A tyrosine on a loop of the target, the small subunit of bacterial acetolactate synthase, sits where both chains of an antibody Fv converge.

Target: MYDTIIELRVRNHPGVMSHITGLFSRRAFNLEGIICGPVGDGTQSRMILLVNKNHRLDQMIKQLEKLYDVLAVSIREDTDRVHYPWVYGQG

Starting design: VH: QVQLVQSGAEVKKPGASVKVSCKAFGYTFTYQRIHWVRQAPGQGLEWVGWIFPEAGVTNYAQKFQGRVTMTRDTSISTAYMELSRLRSDDTAVYYCARDDVRIGALDIWGQGTMVTVSS VL: DIQMTQSPSSVSASVGDRVTIACRASESIGSDLNWYQQRPGKAPQLLIYAASSLHSGVPSRFSGSGSGTDFTLTINSLQPEDFATYYCQQDYLNPNTFGGGTKLEIK

Structure prediction before any mutation:
């Protein structure tokens, strides 16, 4: 279950997923789901992070933006209109 | 031939603004970040920020936040850096450099633009 | 912000010498460390990326090593064109930060 989507554009670079997940782990911020795949010519990836909004979200976004490999960050809170059924356990 | 070509030298008074251009040749401009790095006379390199041309997203060093604006025009493959409220300690050569997305490093640099701020 | 400390700030050497330049990060940056060469009056040029990967066209007498916080640039058998200033740069976090530079002078 999640109420917020963090969308990232990242360099398709070894270690980028570990850097990103490590930020959440070090701050005890739970990731409800992660979806990642290459875009364009494969030098970049899109990452979708599924979270529940809490008071740490704004600081977490700032920490993601500090990572050199993170090219862009955007937030969606309209999860009623955009959802990933497999994350909700599809049954 | 991959290259970055910058606009010419500028002389400004304190309090003015300067806008430096950086035109890209020979690669897909939108995929690679453009960084701006400055170097005061006799000093080292200082990072100013970057722009990701595809999305227009920027990241600035804190000391320039509020005084620097980085933009681009993708139709002419050109990045811009504007620095406002100039001070004498903004006197420097300003470089643009391409961030090669495959390696993350600044592999192509412009020739530099001297900005002199004096009374 | 991650601070990058280079040492020495300058070094005098002769053609044919081996020179080692150090760069220390204030916190671990993994292997996200680049080296640049800047000749007087010229723009910097990339030498090494990812701590040890030689950029295309750079002579093999240049090598980089290290990970975490301690990094080294080594130039074997100095040539006349190697007398320049060398900068390290971390690309782990924004803001990017450069070392203060090491000026390599002819003895």
């Amino acid at each position: 279950m999640y109420d917020t989507i963090i969308e990232l554009r990242v360099r398709n670079h070894p270690g980028v997923m570990s850097h990103i997940t490590g930020l959440f782990s070090r701050r005890a911020f739970n990731l409800e789901g992660i979806i990642c795949g290459p875009v364009g010519d494969g030098t970049q990836s899109r990452m979708i992070l599924l979270v529940n909004k809490n008071h740490r979200l704004d600081q977490m976004i700032k920490q993601l933006e500090k990572l050199y490999d993170v090219l862009a960050v955007s937030i969606r809170e309209d999860t009623d209109r955009v959802h990933y059924p497999w994350v909700y356990g599809q049954g | 031939q991959v290259q970055l070509v910058q606009s010419g030298a500028e002389v400004k008074k304190p309090g003015a603004s300067v806008k430096v251009s950086c035109k890209a040749f020979g690669y897909t401009f939108t995929y690679q970040r453009i960084h701006w790095v400055r170097q005061a006379p006799g000093q080292g390199l200082e990072w100013v920020g970057w722009i990701f041309p595809e999305a227009g997203v920027t990241n600035y060093a804190q000391k320039f936040q509020g005084r620097v604006t980085m933009t681009r025009d993708t139709s002419i493959s050109t990045a811009y850096m504007e620095l406002s409220r100039l001070r004498s300690d903004d006197t420097a050569v300003y470089y643009c450099a391409r961030d090669d997305v495959r390696i993350g490093a600044l592999d192509i640099w412009g020739q530099g633009t001297m900005v002199t701020v004096s009374s | 912000d991650i601070q990058m400390t280079q040492s020495p700030s300058s070094v005098s050497a002769s053609v044919g010498d081996r020179v080692t330049i150090a760069c220390r990060a204030s916190e671990s940056i993994g292997s996200d460390l680049n080296w640049y060469q800047q000749r007087p009056g010229k723009a910097p040029q990339l030498l090494i990326y990812a701590a040890s990967s030689l950029h295309s066209g750079v002579p093999s007498r240049f090598s980089g090593s290290g990970s975490g916080t301690d990094f080294t640039l080594t130039i074997n058998s100095l040539q006349p064109e190697d007398f320049a200033t060398y900068y390290c740069q971390q690309d782990y976090l924004n803001p990017n930060t450069f070392g203060g530079g090491t000026k390599l002078e002819i003895k």

All structures and binding outcomes here are computed, and none has been measured. Numbering runs sequentially along each chain. Antibody positions are marked heavy or light; other numbered residues, including that tyrosine, Tyr68, belong to the target.

## Step 1: heavy Arg33Leu

Problem: In CDR-H1, heavy Arg33 hydrogen-bonds to the Tyr68 backbone and rests against Tyr68 and Leu71. How does leucine compare?

Solution: It ranks lower than the start, with no reliable pose. Leucine's side chain cannot form that hydrogen bond, which may be the cost.

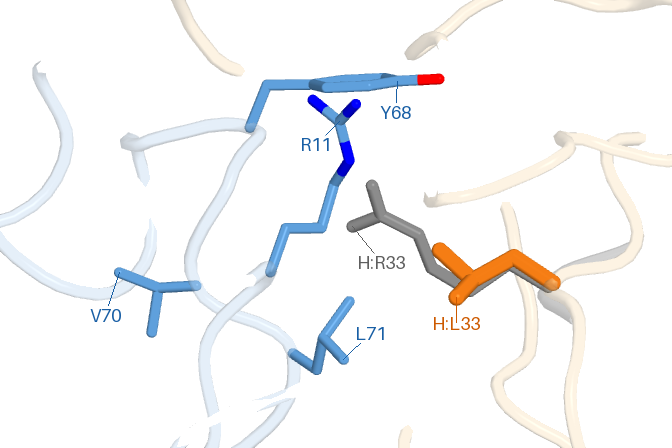
Heavy Arg33Leu overlaid on the earlier pose, with the old side chain gray, the new one orange, and target Arg11, Tyr68, Val70 and Leu71 blue. Only one of the repeated predictions is pictured each time, with dashes for its possible hydrogen bonds; the text goes by what most predictions agree on, which may be fewer bonds.

## Step 2: heavy Asp100Asn

Problem: Heavy Asp100, in CDR-H3, has no consistent contact with the target. Does a neutral asparagine matter?

Solution: The modelled interface deteriorates and the pose becomes uncertain. Target contacts do not explain why.

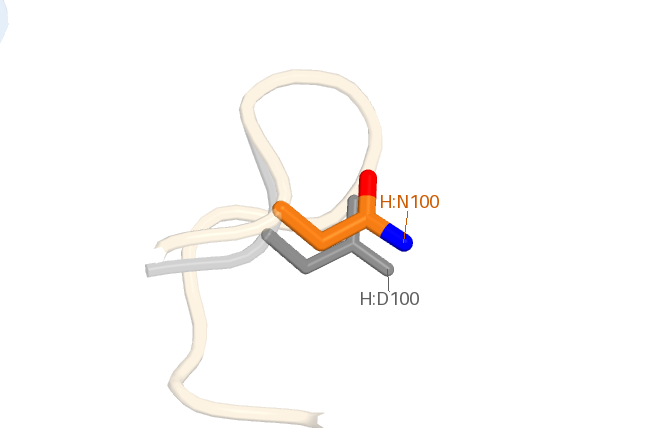
Heavy Asp100Asn, with no target residue near enough to draw.

## Step 3: light Asp32Leu

Problem: Light Asp32, in CDR-L1, only grazes His13. What does leucine do here?

Solution: This variant ranks lower and cannot be placed with confidence. Perhaps the position suits a polar group.

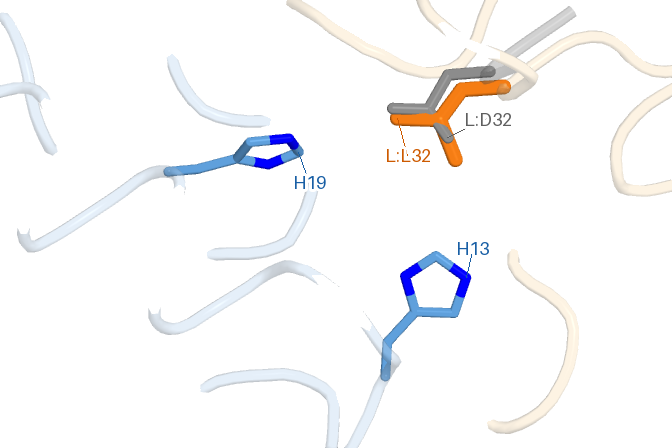
Light Asp32Leu near target His13 and His19.

## Step 4: heavy Val101Tyr

Problem: Heavy Val101, in CDR-H3, lies against Arg11 and Thr43, its backbone hydrogen-bonded to Arg11. How does tyrosine fare?

Solution: Tyrosine ranks lower. No dependable pose emerges, but the ring may be too bulky for valine's space.

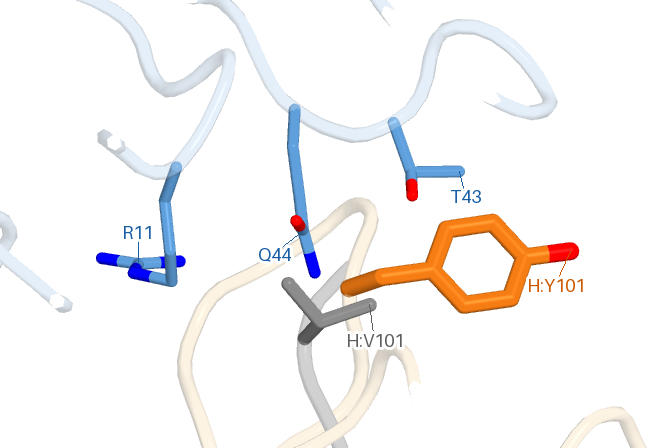
Heavy Val101Tyr with target Arg11, Thr43 and Gln44.

## Step 5: heavy Trp50Met

Problem: Heavy Trp50, in CDR-H2, just brushes Val70 and Leu71. What follows a substitution to methionine?

Solution: The modelled interface deteriorates sharply, leaving the pose unresolved. Such faint contacts hardly explain this; the rigid indole may support neighbouring antibody side chains.

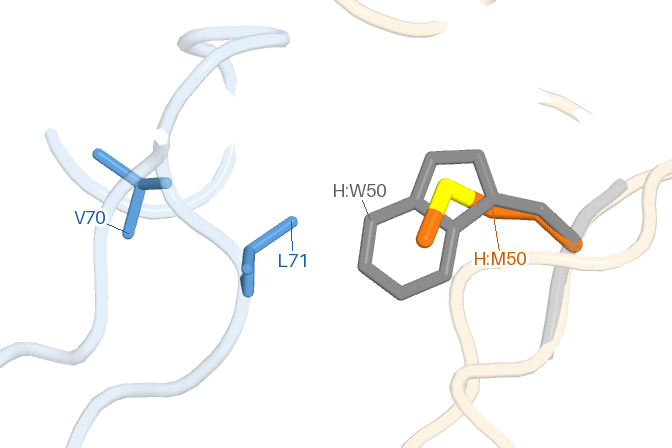
Heavy Trp50Met overlaid on the earlier pose, beside target Val70 and Leu71.

## Step 6: heavy Arg33Ser

Problem: What if small, polar serine replaces heavy Arg33, which bonds to the Tyr68 backbone and touches Tyr68 and Leu71?

Solution: It ranks far lower, without a trustworthy pose. Serine probably forfeits both the bond and packing that leucine could partly supply. The start remains the current lead.

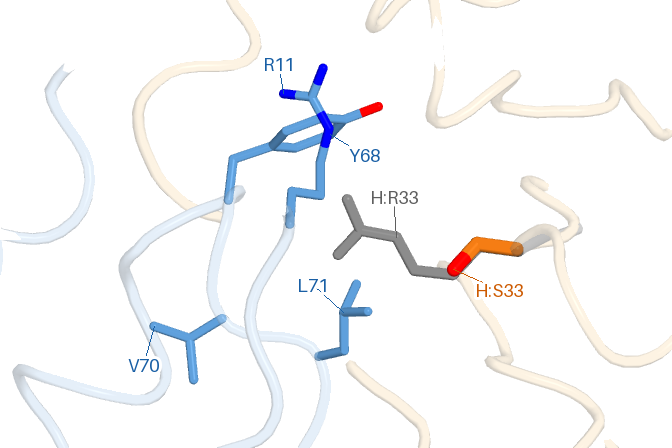
Heavy Arg33Ser overlaid on the earlier pose, with target Arg11, Tyr68, Val70 and Leu71.

## Step 7: heavy Gly104Lys

Problem: Heavy Gly104, in CDR-H3, hydrogen-bonds to Tyr68 through its own backbone. What happens when it becomes lysine?

Solution: The design ranks higher and becomes the current lead. Lysine lies along Arg11, His13 and Tyr68 and forms a salt bridge with Asp69, a likely source of the gain. Heavy Asp99 now pairs with Arg11, and the heavy Arg102 backbone bonds to His13. Heavy Arg33, however, loses its packing against Tyr68 and sits near the similarly charged Arg11.

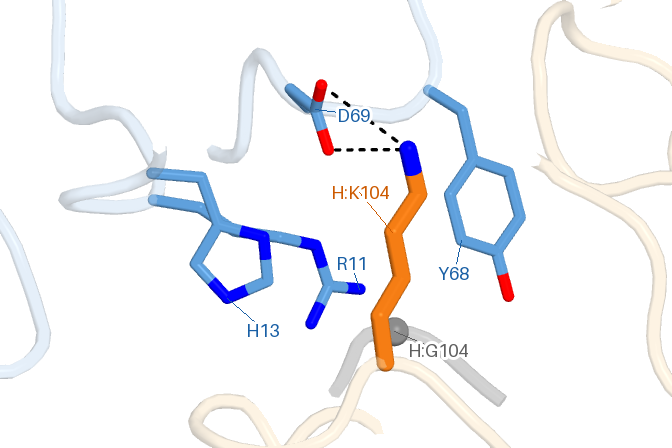
Heavy Gly104Lys among target Arg11, His13, Tyr68 and Asp69.

## Step 8: light Asp91Val

Problem: Light Asp91, in CDR-L3, sits against Tyr68. How does valine compare?

Solution: The modelled interface improves, and the substitution is kept. Valine touches the same tyrosine, plausibly sparing the cost of burying a charge beside its ring.

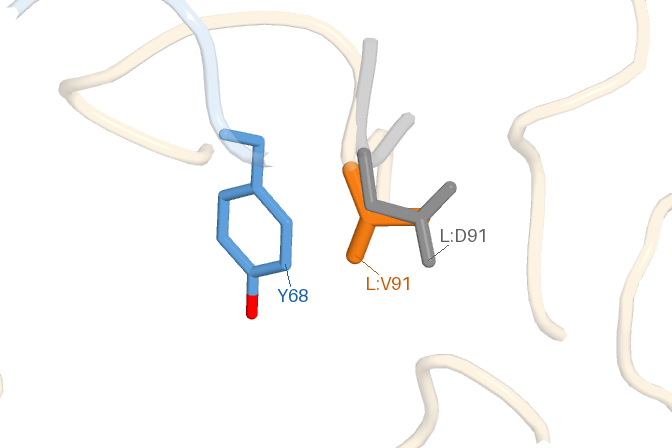
Light Asp91Val beside target Tyr68.

## Step 9: heavy Phe52Thr

Problem: In CDR-H2, heavy Phe52 contacts Arg9, Gln44 and Leu71. What does threonine change?

Solution: The variant ranks lower than the current lead. Threonine hydrogen-bonds to the Leu71 backbone, apparently too little to repay the lost aromatic packing.

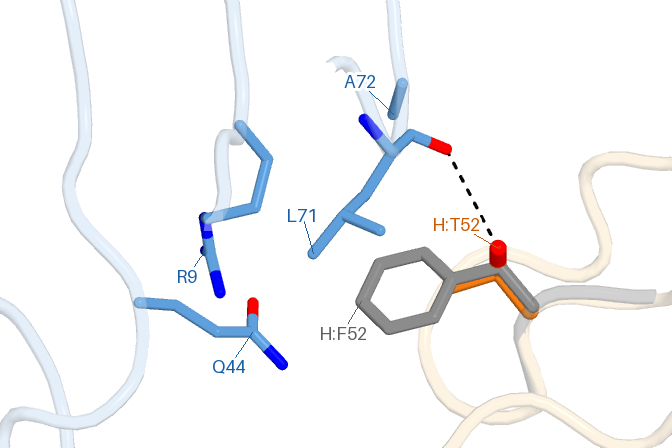
Heavy Phe52Thr with target Arg9, Gln44, Leu71 and Ala72.

## Step 10: heavy Arg33Trp

Problem: Heavy Arg33 bonds to the Tyr68 backbone and touches Leu71, with positive Arg11 close by. How does uncharged tryptophan fare?

Solution: It ranks far lower. The ring meets Arg11 and Leu71, but the backbone bond disappears, again suggesting that arginine's reach and hydrogen bonding matter. Heavy Tyr31 lets go of Gln44, and heavy Phe52 and heavy Glu54 lose Arg9. New contacts elsewhere with Tyr68, His19 and Leu67 evidently do not compensate.

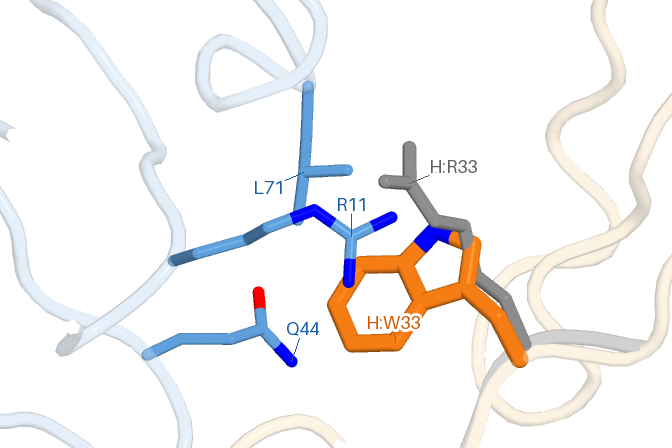
Heavy Arg33Trp with target Arg11, Gln44 and Leu71, the old binder overlaid on the new pose.

## Step 11: heavy Tyr31Lys

Problem: Heavy Tyr31, in CDR-H1, leans on Asp41 while its backbone bonds to Gln44. What does lysine do beside that acid?

Solution: The modelled interface deteriorates. The backbone bond survives, but no salt bridge replaces the packing against Asp41, whose loss probably explains the drop.

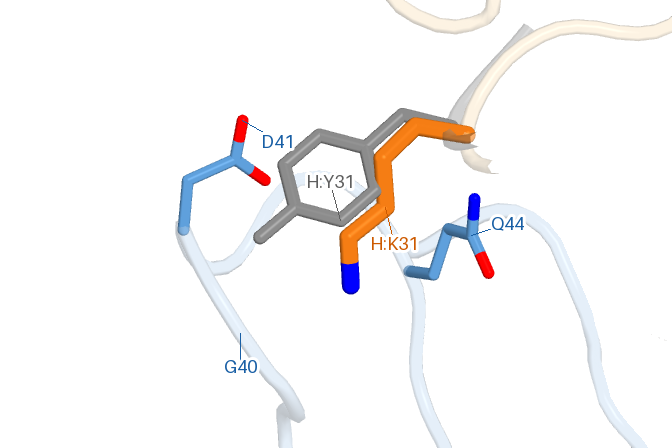
Heavy Tyr31Lys near target Gly40, Asp41 and Gln44.

## Step 12: light Asn94Tyr

Problem: Light Asn94, in CDR-L3, hydrogen-bonds to the Glu65 backbone, pairs backbone to backbone with Lys66, and touches Lys66 and Tyr68. What comes of tyrosine here?

Solution: This design ranks far lower. Tyrosine adds contact with Leu67 but drops the Glu65 bond, and heavy His35 loses its hydrogen bond to Tyr68. The compact amide seems to fit this polar network better.

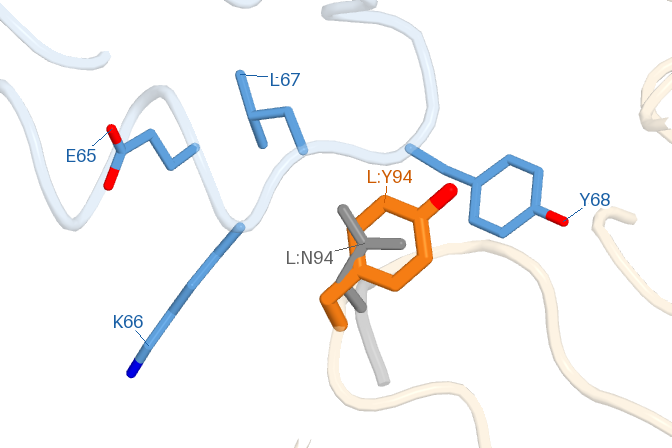
Light Asn94Tyr with target Glu65, Lys66, Leu67 and Tyr68.

## Step 13: light Asn96Thr

Problem: Light Asn96, also in CDR-L3, rests against Tyr68. Does threonine make a difference?

Solution: The modelled interface improves, so threonine joins the current lead. It still touches Tyr68, and heavy Lys104 gains packing against Asp69. Threonine's methyl group may suit the ring better than an amide does.

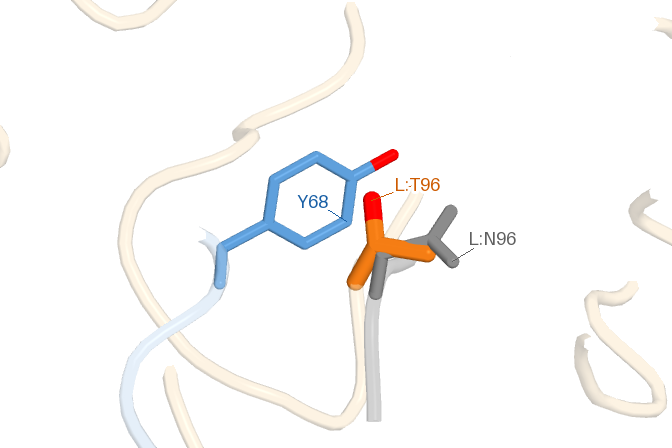
Light Asn96Thr beside target Tyr68.

## Step 14: heavy Glu54Asp

Problem: Heavy Glu54, in CDR-H2, forms a salt bridge with Arg9. What if it shortens to aspartate?

Solution: The ranking hardly moves, and glutamate stays. The bridge persists, suggesting that either acid can reach.

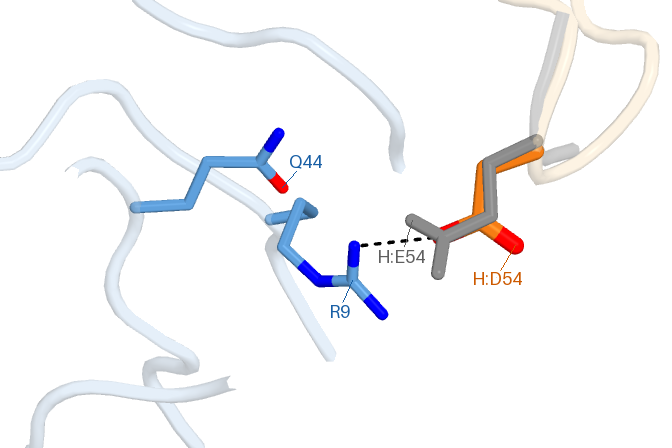
Heavy Glu54Asp with target Arg9 and Gln44.

## Step 15: light Tyr92Phe

Problem: Light Tyr92, in CDR-L3, touches and hydrogen-bonds to His19, and its backbone bonds to that of Tyr68. How does phenylalanine compare?

Solution: The two rank about level, so tyrosine is retained. The His19 contacts vanish while the backbone bond holds, implying that they add little.

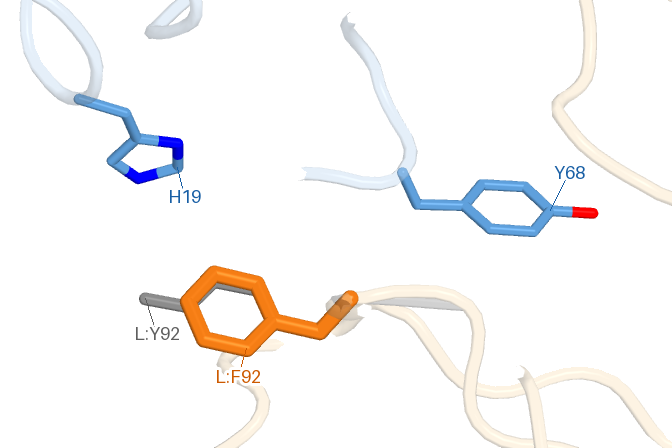
Light Tyr92Phe with target His19 and Tyr68.

## Step 16: heavy Arg102Ser

Problem: Heavy Arg102, in CDR-H3, touches Thr43 and bonds to His13 through its own backbone. What does serine do?

Solution: The ranking is essentially unchanged, and arginine stays. Serine keeps only the backbone bond, so the Thr43 contact appears dispensable.

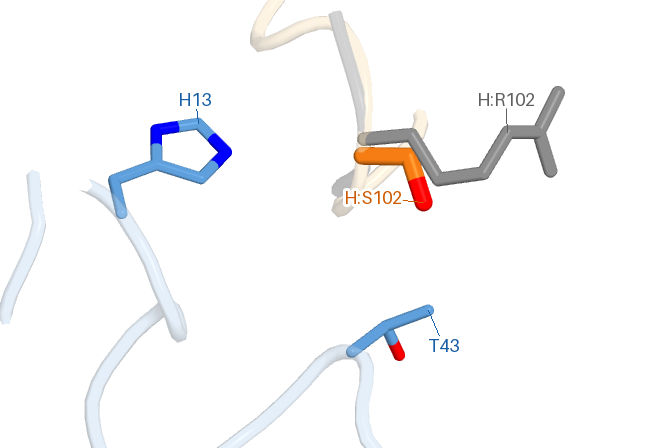
Heavy Arg102Ser near target His13 and Thr43.

## What this target wants

The best design, from step 13, carries heavy Gly104Lys, light Asp91Val and light Asn96Thr. It ranks far higher than the start, with a confidently predicted interface.

Final design: VH: QVQLVQSGAEVKKPGASVKVSCKAFGYTFTYQRIHWVRQAPGQGLEWVGWIFPEAGVTNYAQKFQGRVTMTRDTSISTAYMELSRLRSDDTAVYYCARDDVRIKALDIWGQGTMVTVSS VL: DIQMTQSPSSVSASVGDRVTIACRASESIGSDLNWYQQRPGKAPQLLIYAASSLHSGVPSRFSGSGSGTDFTLTINSLQPEDFATYYCQQVYLNPTTFGGGTKLEIK

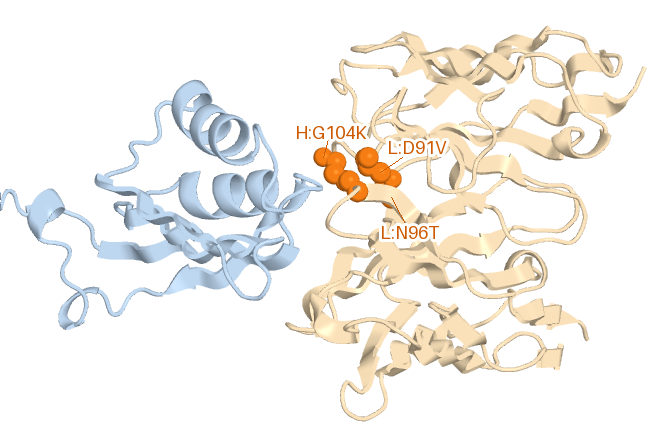
The final complex, with the target pale blue, the binder pale orange, and side chains that differ from the start as orange spheres.

The predictions favor surrounding Tyr68 with small, uncharged, branched side chains at light 91 and light 96, alongside hydrogen bonds from heavy His35 and heavy Asp99. Heavy Arg33 and light Asn94 hold the nearby target backbone. Around this centre, charges are matched: heavy Lys104 with Asp69, heavy Asp99 with Arg11, and either acid at heavy 54 with Arg9.

They also favor keeping the aromatics at heavy 31, 50 and 52, and the aspartates at heavy 100 and light 32. Light 92 and heavy 102 tolerate the substitutions tried, which preserve their backbone bonds. The changes to avoid are replacing heavy Arg33 and putting a bulky ring at light 94 or heavy 101.